Researcher: The target is a bacterial GIY-YIG domain-containing protein, possibly just one domain of it, and the binder is a nanobody.

Target sequence: MNDKGYFVYILLCADGTFYTGTSNDVDKRVKTHNSGKGAKYTKTRRPVKLLYTEKLTDKSAALKREIEIKKLSRMKKEKLLDMNGINWR

Starting nanobody: QVQLVESGGGLVQAGGSLRLSCVVSGSDISGYTPGWYRQAPGKQRELVAAINIAGIIYYVDSVKGRFTISKDNAKKTVYLQMNSLKPEDTADYFCNLLETGEGGGEVWGQGTQVTVSS

Predicted starting complex, target first:
Amino acid sequence: MNDKGYFVYILLCADGTFYTGTSNDVDKRVKTHNSGKGAKYTKTRRPVKLLYTEKLTDKSAALKREIEIKKLSRMKKEKLLDMNGINWR
Amino acid sequence: QVQLVESGGGLVQAGGSLRLSCVVSGSDISGYTPGWYRQAPGKQRELVAAINIAGIIYYVDSVKGRFTISKDNAKKTVYLQMNSLKPEDTADYFCNLLETGEGGGEVWGQGTQVTVSS
């Protein structure tokens, strides 16, 4: 049982694009991304910066939310960040 | 180009089991979030199960405890083990790969029919 919960997160990549993922320990996952062992997409777009986290009730809910966010257009992702007071520019 | 081929569907009696396979060609699967969707006649396609690159898994409530998604990166294959099948599981089942990163596209298979008779 993880005492940190289950989170969906959004990263800002070095090329200005967003990456969405799920983790039970987002701080550790960001370090893994920046070490080049996180994902193929982020490996070539390092460094990455954490912009947004959202806690979900369980890991299944977190993955469902990750898929929903991944399918959002860039404009809708920007709106999500703006509505949460995130400075992504 | 990335292609997905599903297999393992068929006719099975209620309470039975089937194992669906989705073989991916043209790419490895480690950069994607594989998923299984289903669509019954007259209904919207629904996400049944998915597994992301970190190994986190989603199941729709109606299949929890009965279905298991898995993948084998070396074989470029995604599986759906379906146990304790019910007539309401009758649908076309589609394998899907969701690209990571911004603008994520989807790659779909052609589907495999599962029919569960009572």

Where do they meet?

Modeller: The site spans the target's helix from Lys59 to Lys71, its strand from Thr17 to Ser23, and a patch around its Lys40. All structures and outcomes here are computed predictions, not laboratory measurements. Numbering runs sequentially along each chain, and residues are the binder's unless I call them the target's. Each mutant is compared with the template, the best design so far.

Researcher: Would the mutant with Glu102 to Pro, in CDR3, bind more weakly or more strongly?

Modeller: Probably neither; the prediction is roughly equal, so the template stays. Glutamate pairs with target Arg74 and hydrogen-bonds to the backbone of target Phe18. Proline gives these up but meets target Tyr41 and Lys77, which may compensate.

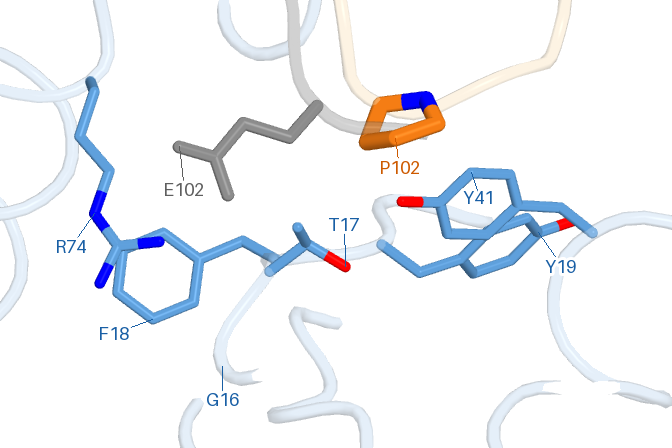
Glu102 to Pro near target Phe18, Tyr41 and Arg74, with the old side chain gray, the new one orange and target residues blue. The close-ups each come from a single predicted structure, whose polar contacts are dashed; the text counts only contacts that most of the models share.

Researcher: Would Ile56 to Tyr, in CDR2, strengthen the grip?

Modeller: Yes, the predicted grip is far stronger, and this becomes the template. Isoleucine rests against target Thr22 and Lys59. Tyrosine also reaches target Ala62 and Leu63 and hydrogen-bonds to the backbone of target Asn24. Its broad ring probably fills the space between strand and helix better.

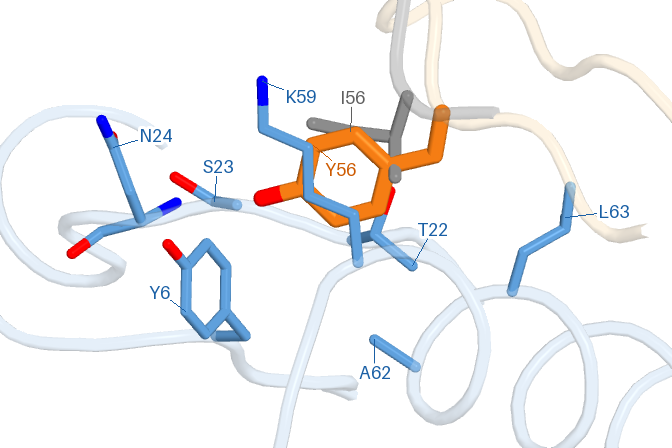
Ile56 to Tyr among target Thr22, Asn24, Lys59, Ala62 and Leu63.

Researcher: Is it bad news to combine Thr33 to Ile in CDR1 with Tyr56 to His, Tyr58 to Ser and Tyr59 to Ile in CDR2?

Modeller: Yes, predicted binding is far worse. Ile33 cannot keep threonine's hydrogen bond to target Lys70, His56 retains only target Thr22, and Ser58 bonds to target Ser60 but leaves target Lys64. Position 59 stays peripheral. Lost aromatic packing may matter, but no single swap can be blamed.

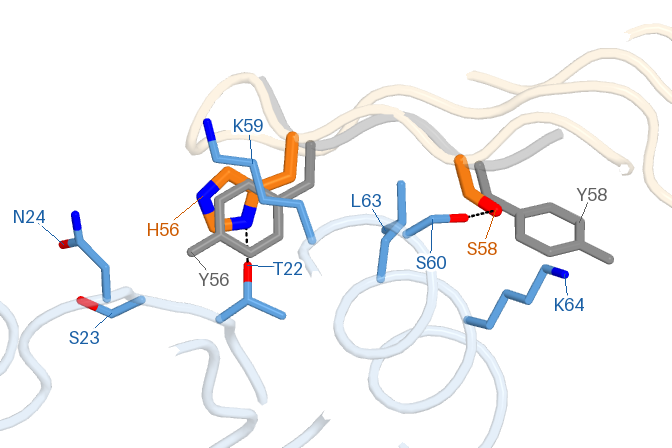
Tyr56 to His and Tyr58 to Ser near target Thr22, Ser60, Leu63 and Lys64.

Researcher: What does Gly31 to Asp, in CDR1, do to the strength of the complex?

Modeller: It strengthens the modelled complex and joins the template. Glycine has no lasting contact, whereas aspartate lies against target Ala39 and Lys40 and hydrogen-bonds to the backbone of target Lys40 and Tyr41. A carboxylate suits backbone amides, which may explain the gain.

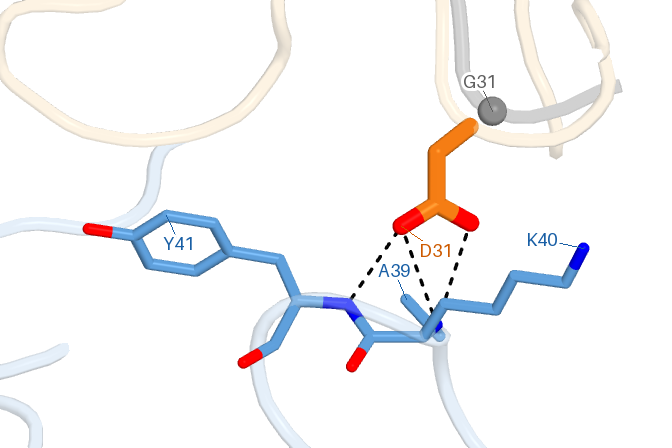
Gly31 to Asp beside target Ala39, Lys40 and Tyr41.

Researcher: Should a mutant with Ile53 to Phe, Tyr58 to His, Leu98 to Tyr and Glu102 to Met, across CDR2 and CDR3, bind worse than the template?

Modeller: Yes, far worse in the prediction. Phe53 settles against target Arg29, His58 adds target Ser60, and Tyr98 adds target Lys71. But Met102 loses the salt bridge to target Arg74, while Tyr37 and Glu106 lose their polar links to target Lys71. Those losses may outweigh the added packing.

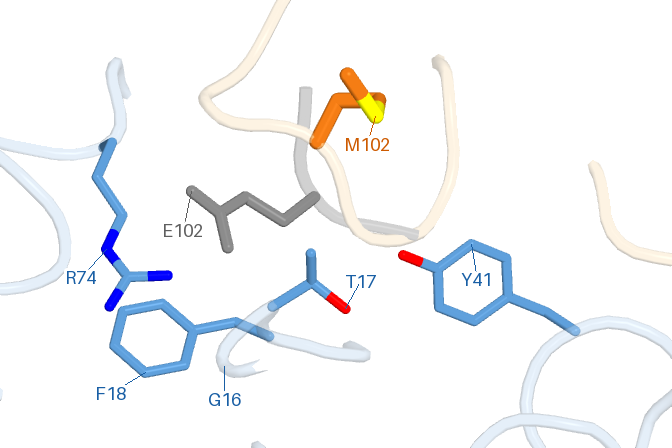
Glu102 to Met near target Thr17, Phe18 and Arg74.

Researcher: Would Asp31 to Leu make binding weaker or stronger?

Modeller: Weaker, by the prediction. Leucine still touches target Lys40, but its hydrocarbon side chain cannot make aspartate's hydrogen bonds to the target backbone. That suggests this spot rewards polar bonding more than bulk.

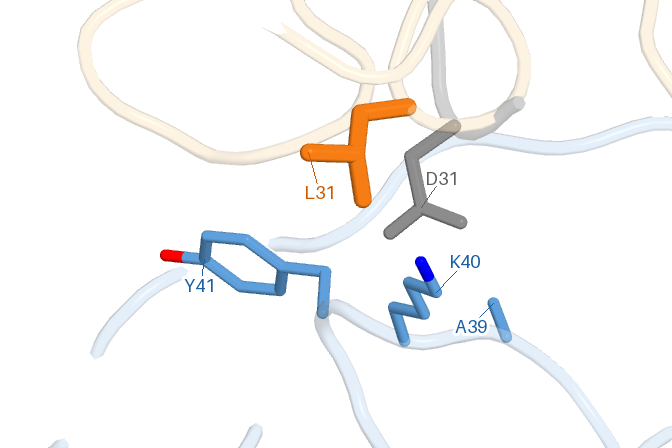
Asp31 to Leu beside target Ala39, Lys40 and Tyr41.

Researcher: Would Ile57 to Thr, in CDR2, tighten the grip?

Modeller: No, predicted binding stays roughly where it was, and Ile57 remains. Both residues only graze the target around its Ser60 and Leu63, so there is probably little to gain or lose.

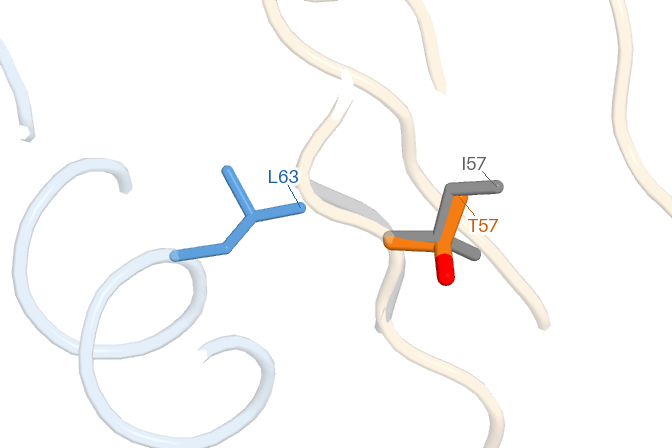
Ile57 to Thr near target Leu63.

Researcher: Is Leu98 to Gln bad news for binding?

Modeller: Neither good nor bad, as modelled, so Leu98 stays. Glutamine keeps leucine's contact with target Ile67 and Lys70 and adds a hydrogen bond to the backbone of that isoleucine. The bond may just repay the cost of taking an amide out of water.

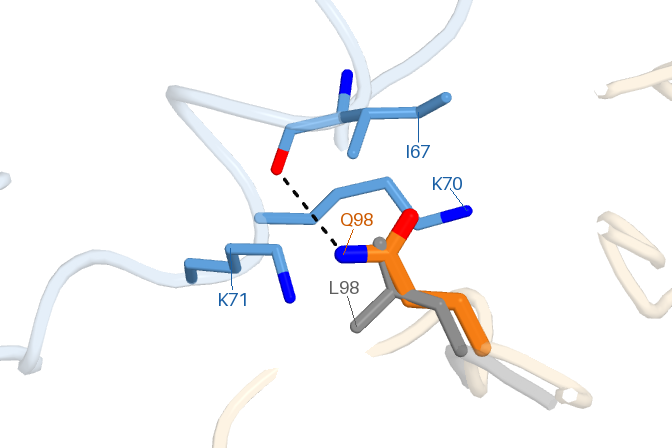
Leu98 to Gln near target Ile67, Lys70 and Lys71.

Researcher: What does Gly101 to Asp, in CDR3, do to the complex?

Modeller: Nothing notable to its predicted strength, so glycine stays. Where glycine skims the surface, aspartate presses against the target's strand and Lys77 and hydrogen-bonds to target Thr20. Neighbouring Glu102 loses its bonds to target Phe18, so the effects may cancel.

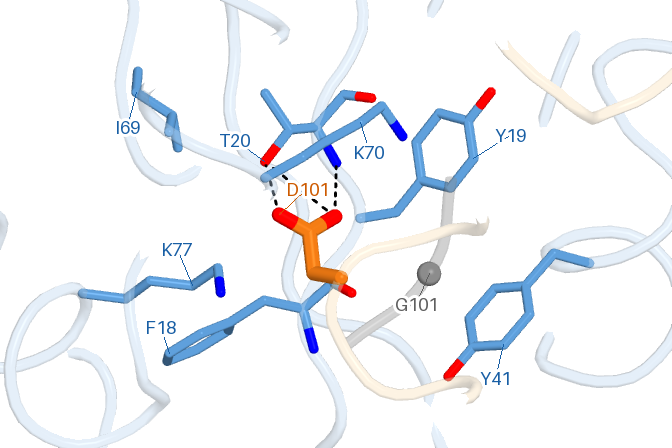
Gly101 to Asp near target Phe18, Tyr19, Thr20 and Lys77.

Researcher: Should the Tyr56 to Phe mutant bind worse?

Modeller: No, it is expected to bind about the same, and the template keeps tyrosine. Phenylalanine loses the bond to target Asn24 but preserves the packing and adds target Tyr6. The ring seems to matter more than the hydroxyl.

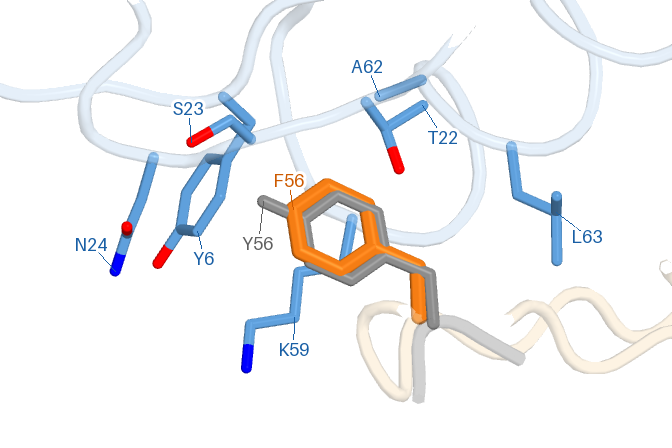
Tyr56 to Phe among target Tyr6, Thr22, Asn24, Ala62 and Leu63.

Researcher: Would Tyr59 to Gly leave binding weaker or stronger?

Modeller: Probably neither; the predictions are about level, and Tyr59 stays. Either residue merely brushes target Ser60, so this ring appears to add little to the interface.

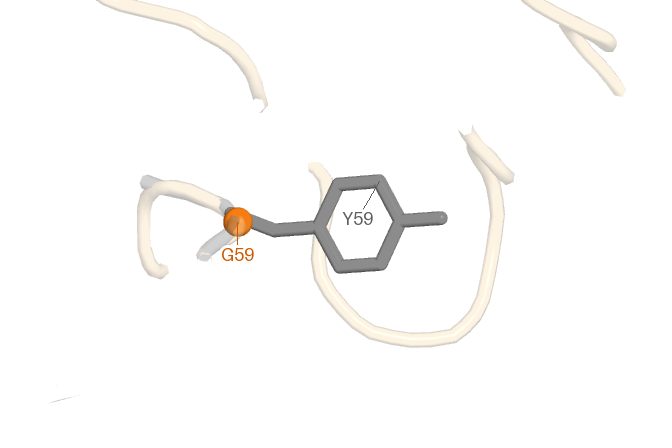
Tyr59 to Gly, with no target residue close enough to be drawn.

Researcher: Would Tyr56 to Val strengthen the hold?

Modeller: No, it greatly weakens the predicted hold. Valine keeps target Lys59 and Leu63 but loses target Thr22, Ser23, Asn24 and Ala62. It is probably too short to span helix and strand.

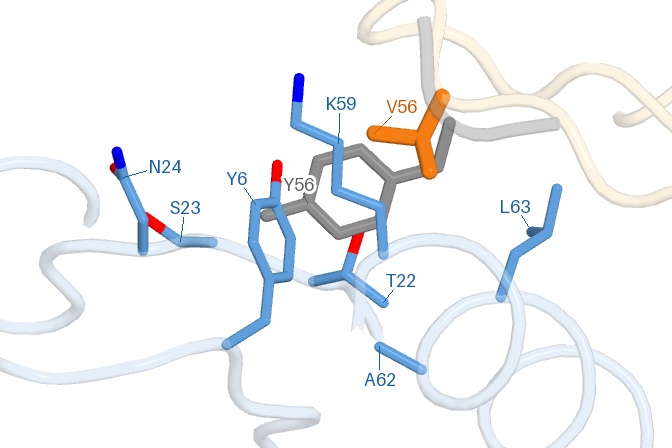
Tyr56 to Val among target Thr22, Lys59, Ala62 and Leu63.

Researcher: Is Ala50 to Ile, in CDR2, bad news?

Modeller: Yes, very bad for predicted binding. Alanine hardly reaches target Leu63 and Ile67. Isoleucine sits against both, but Thr33 loses contact with target Glu66 and Ile67. The extra bulk may wedge the binder away from the helix.

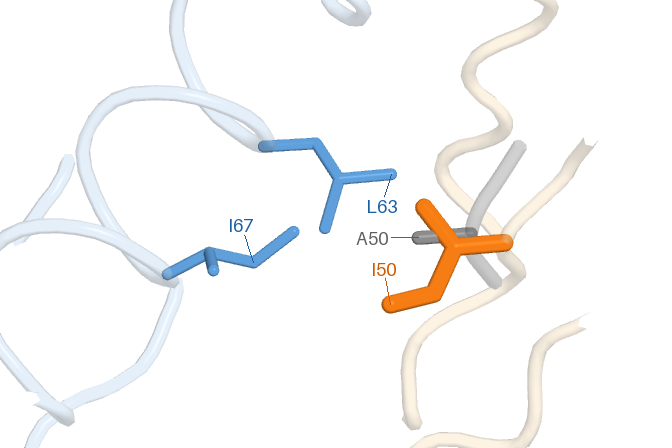
Ala50 to Ile beside target Leu63 and Ile67.

Researcher: What does Tyr56 to Ile do to the complex now?

Modeller: It weakens the modelled complex. The original residue touches target Thr22, Lys59 and Leu63 but misses target Ser23, Asn24 and Ala62. Being hydrophobic is apparently not enough here.

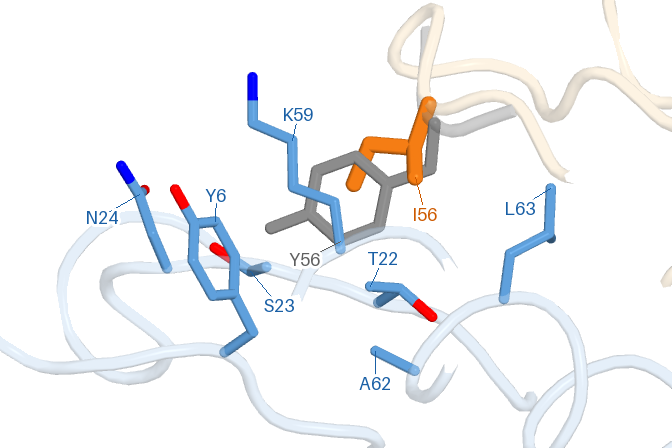
Tyr56 to Ile among target Thr22, Ser23, Asn24 and Ala62.

Researcher: Should Asp28 to Ser and Ser30 to Asp in CDR1, with Ala50 to Met and Gly101 to Ser, give worse binding?

Modeller: Yes, it is predicted to be worse. The salt bridge to target Lys40 moves from position 28 to 30, Met50 leans on target Ile67, and Ser101 on target Tyr41. Thr33 loses the same contacts as with Ile50, hinting at crowding again, though the swaps are not separated.

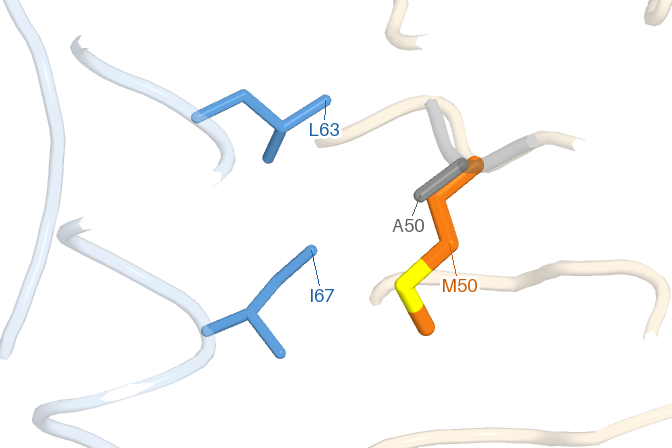
Ala50 to Met beside target Leu63 and Ile67.

Researcher: Would Asp31 to Thr, with Ala54 to Val, Tyr56 to Phe and Tyr58 to Ile in CDR2, make binding weaker or stronger?

Modeller: Weaker is the prediction. Thr31 touches target Lys40 without aspartate's bonds to the backbone. Val54 remains marginal, while Phe56 and Ile58 preserve the earlier packing. Position 31 is a plausible cause, given the leucine result, but it is not isolated here.

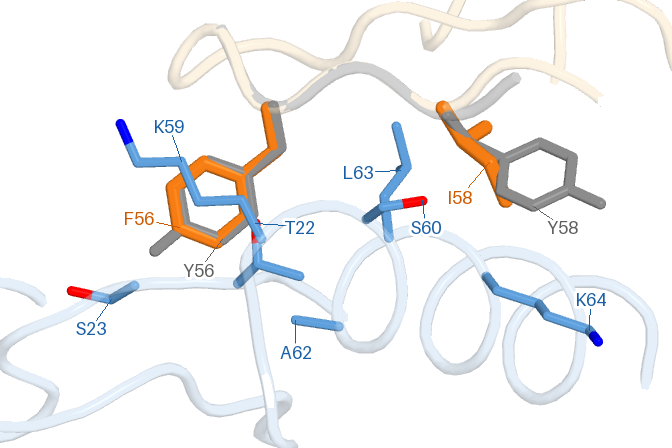
Tyr56 to Phe and Tyr58 to Ile near target Thr22, Ala62, Leu63 and Lys64.

Researcher: Would Thr33 to Asn, Pro34 to Ser, Ala54 to Glu and Thr100 to Ser, spread over all three CDRs, strengthen the grip?

Modeller: Yes, predicted binding strengthens, and all four enter the template. Glu54 forms a salt bridge with target Arg29, which alanine cannot. Ser100 keeps target Tyr19, hydrogen-bonds to target Lys70 and pairs backbones with target Thr20. Asn33 retains threonine's bonds to target Glu66 and Lys70, and position 34 stays off the interface. The new polar links may outweigh the bonds lost from Asp31 to target Tyr41 and from Tyr56 to target Asn24, but the credit belongs to the set.

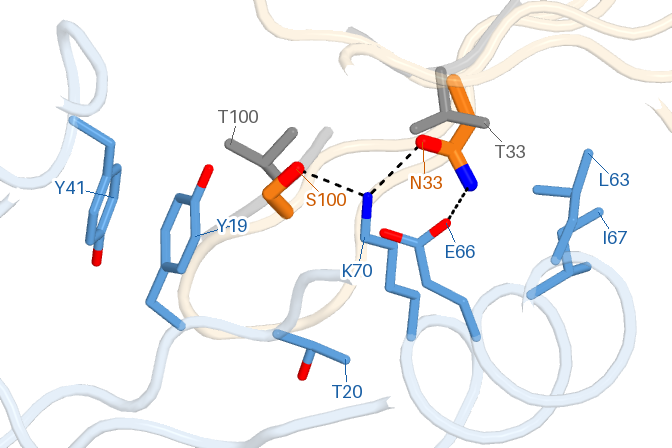
Thr33 to Asn and Thr100 to Ser near target Tyr19, Thr20, Glu66 and Lys70.

Researcher: On this template, is Tyr56 to Ile bad news?

Modeller: Yes, predicted binding is far worse, so tyrosine stays. Isoleucine keeps target Thr22 and Lys59 but loses target Ala62 and Leu63. This template already lacks the bond to target Asn24, which again points to ring packing.

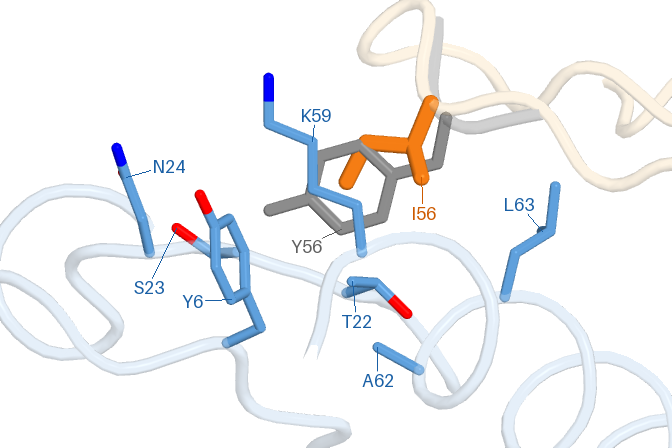
Tyr56 to Ile among target Thr22, Lys59, Ala62 and Leu63.

Researcher: Which design is best overall?

Modeller: The one carrying Asp31, Asn33, Ser34, Glu54, Tyr56 and Ser100. It is predicted to bind far better than the start, with a confidently modelled interface.

Final sequence: QVQLVESGGGLVQAGGSLRLSCVVSGSDISDYNSGWYRQAPGKQRELVAAINIEGYIYYVDSVKGRFTISKDNAKKTVYLQMNSLKPEDTADYFCNLLESGEGGGEVWGQGTQVTVSS

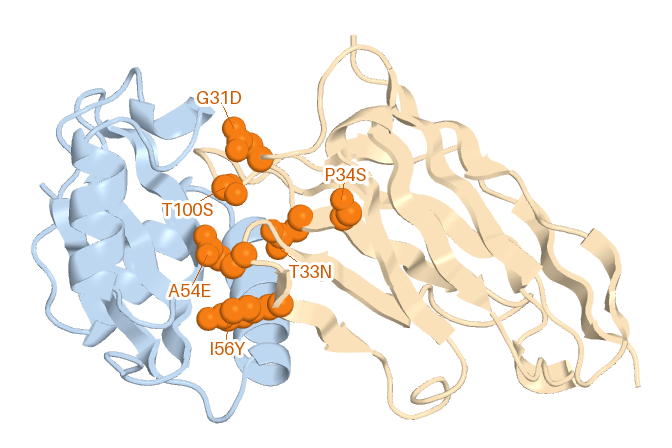
The whole final complex, with the target pale blue, the binder pale orange and side chains that differ from the start as orange spheres.

Researcher: What does this target want from a binder?

Modeller: The predictions most clearly favor tyrosine or phenylalanine at 56, between target Thr22 and the helix around target Ala62, and aspartate at 31, bonding to the backbone at target Lys40. They also favor Asn33, Ser34, Glu54 and Ser100 as a group, with polar links to target Thr20, Arg29, Glu66 and Lys70.

Around these, Tyr58 and Leu98 cover the helix, Asn52 and framework Tyr37 hydrogen-bond to it, and acidic Asp28, Glu102 and Glu106 pair with target Lys40, Arg74 and Lys71 respectively. Positions 57, 59, 98, 101 and 102 each tolerate the single swap tried, so a contact gained or lost need not change predicted binding.

The predictions favor keeping position 50 small, and argue against valine or isoleucine at 56, leucine at 31, and combinations that strip away several aromatic contacts or salt bridges at once.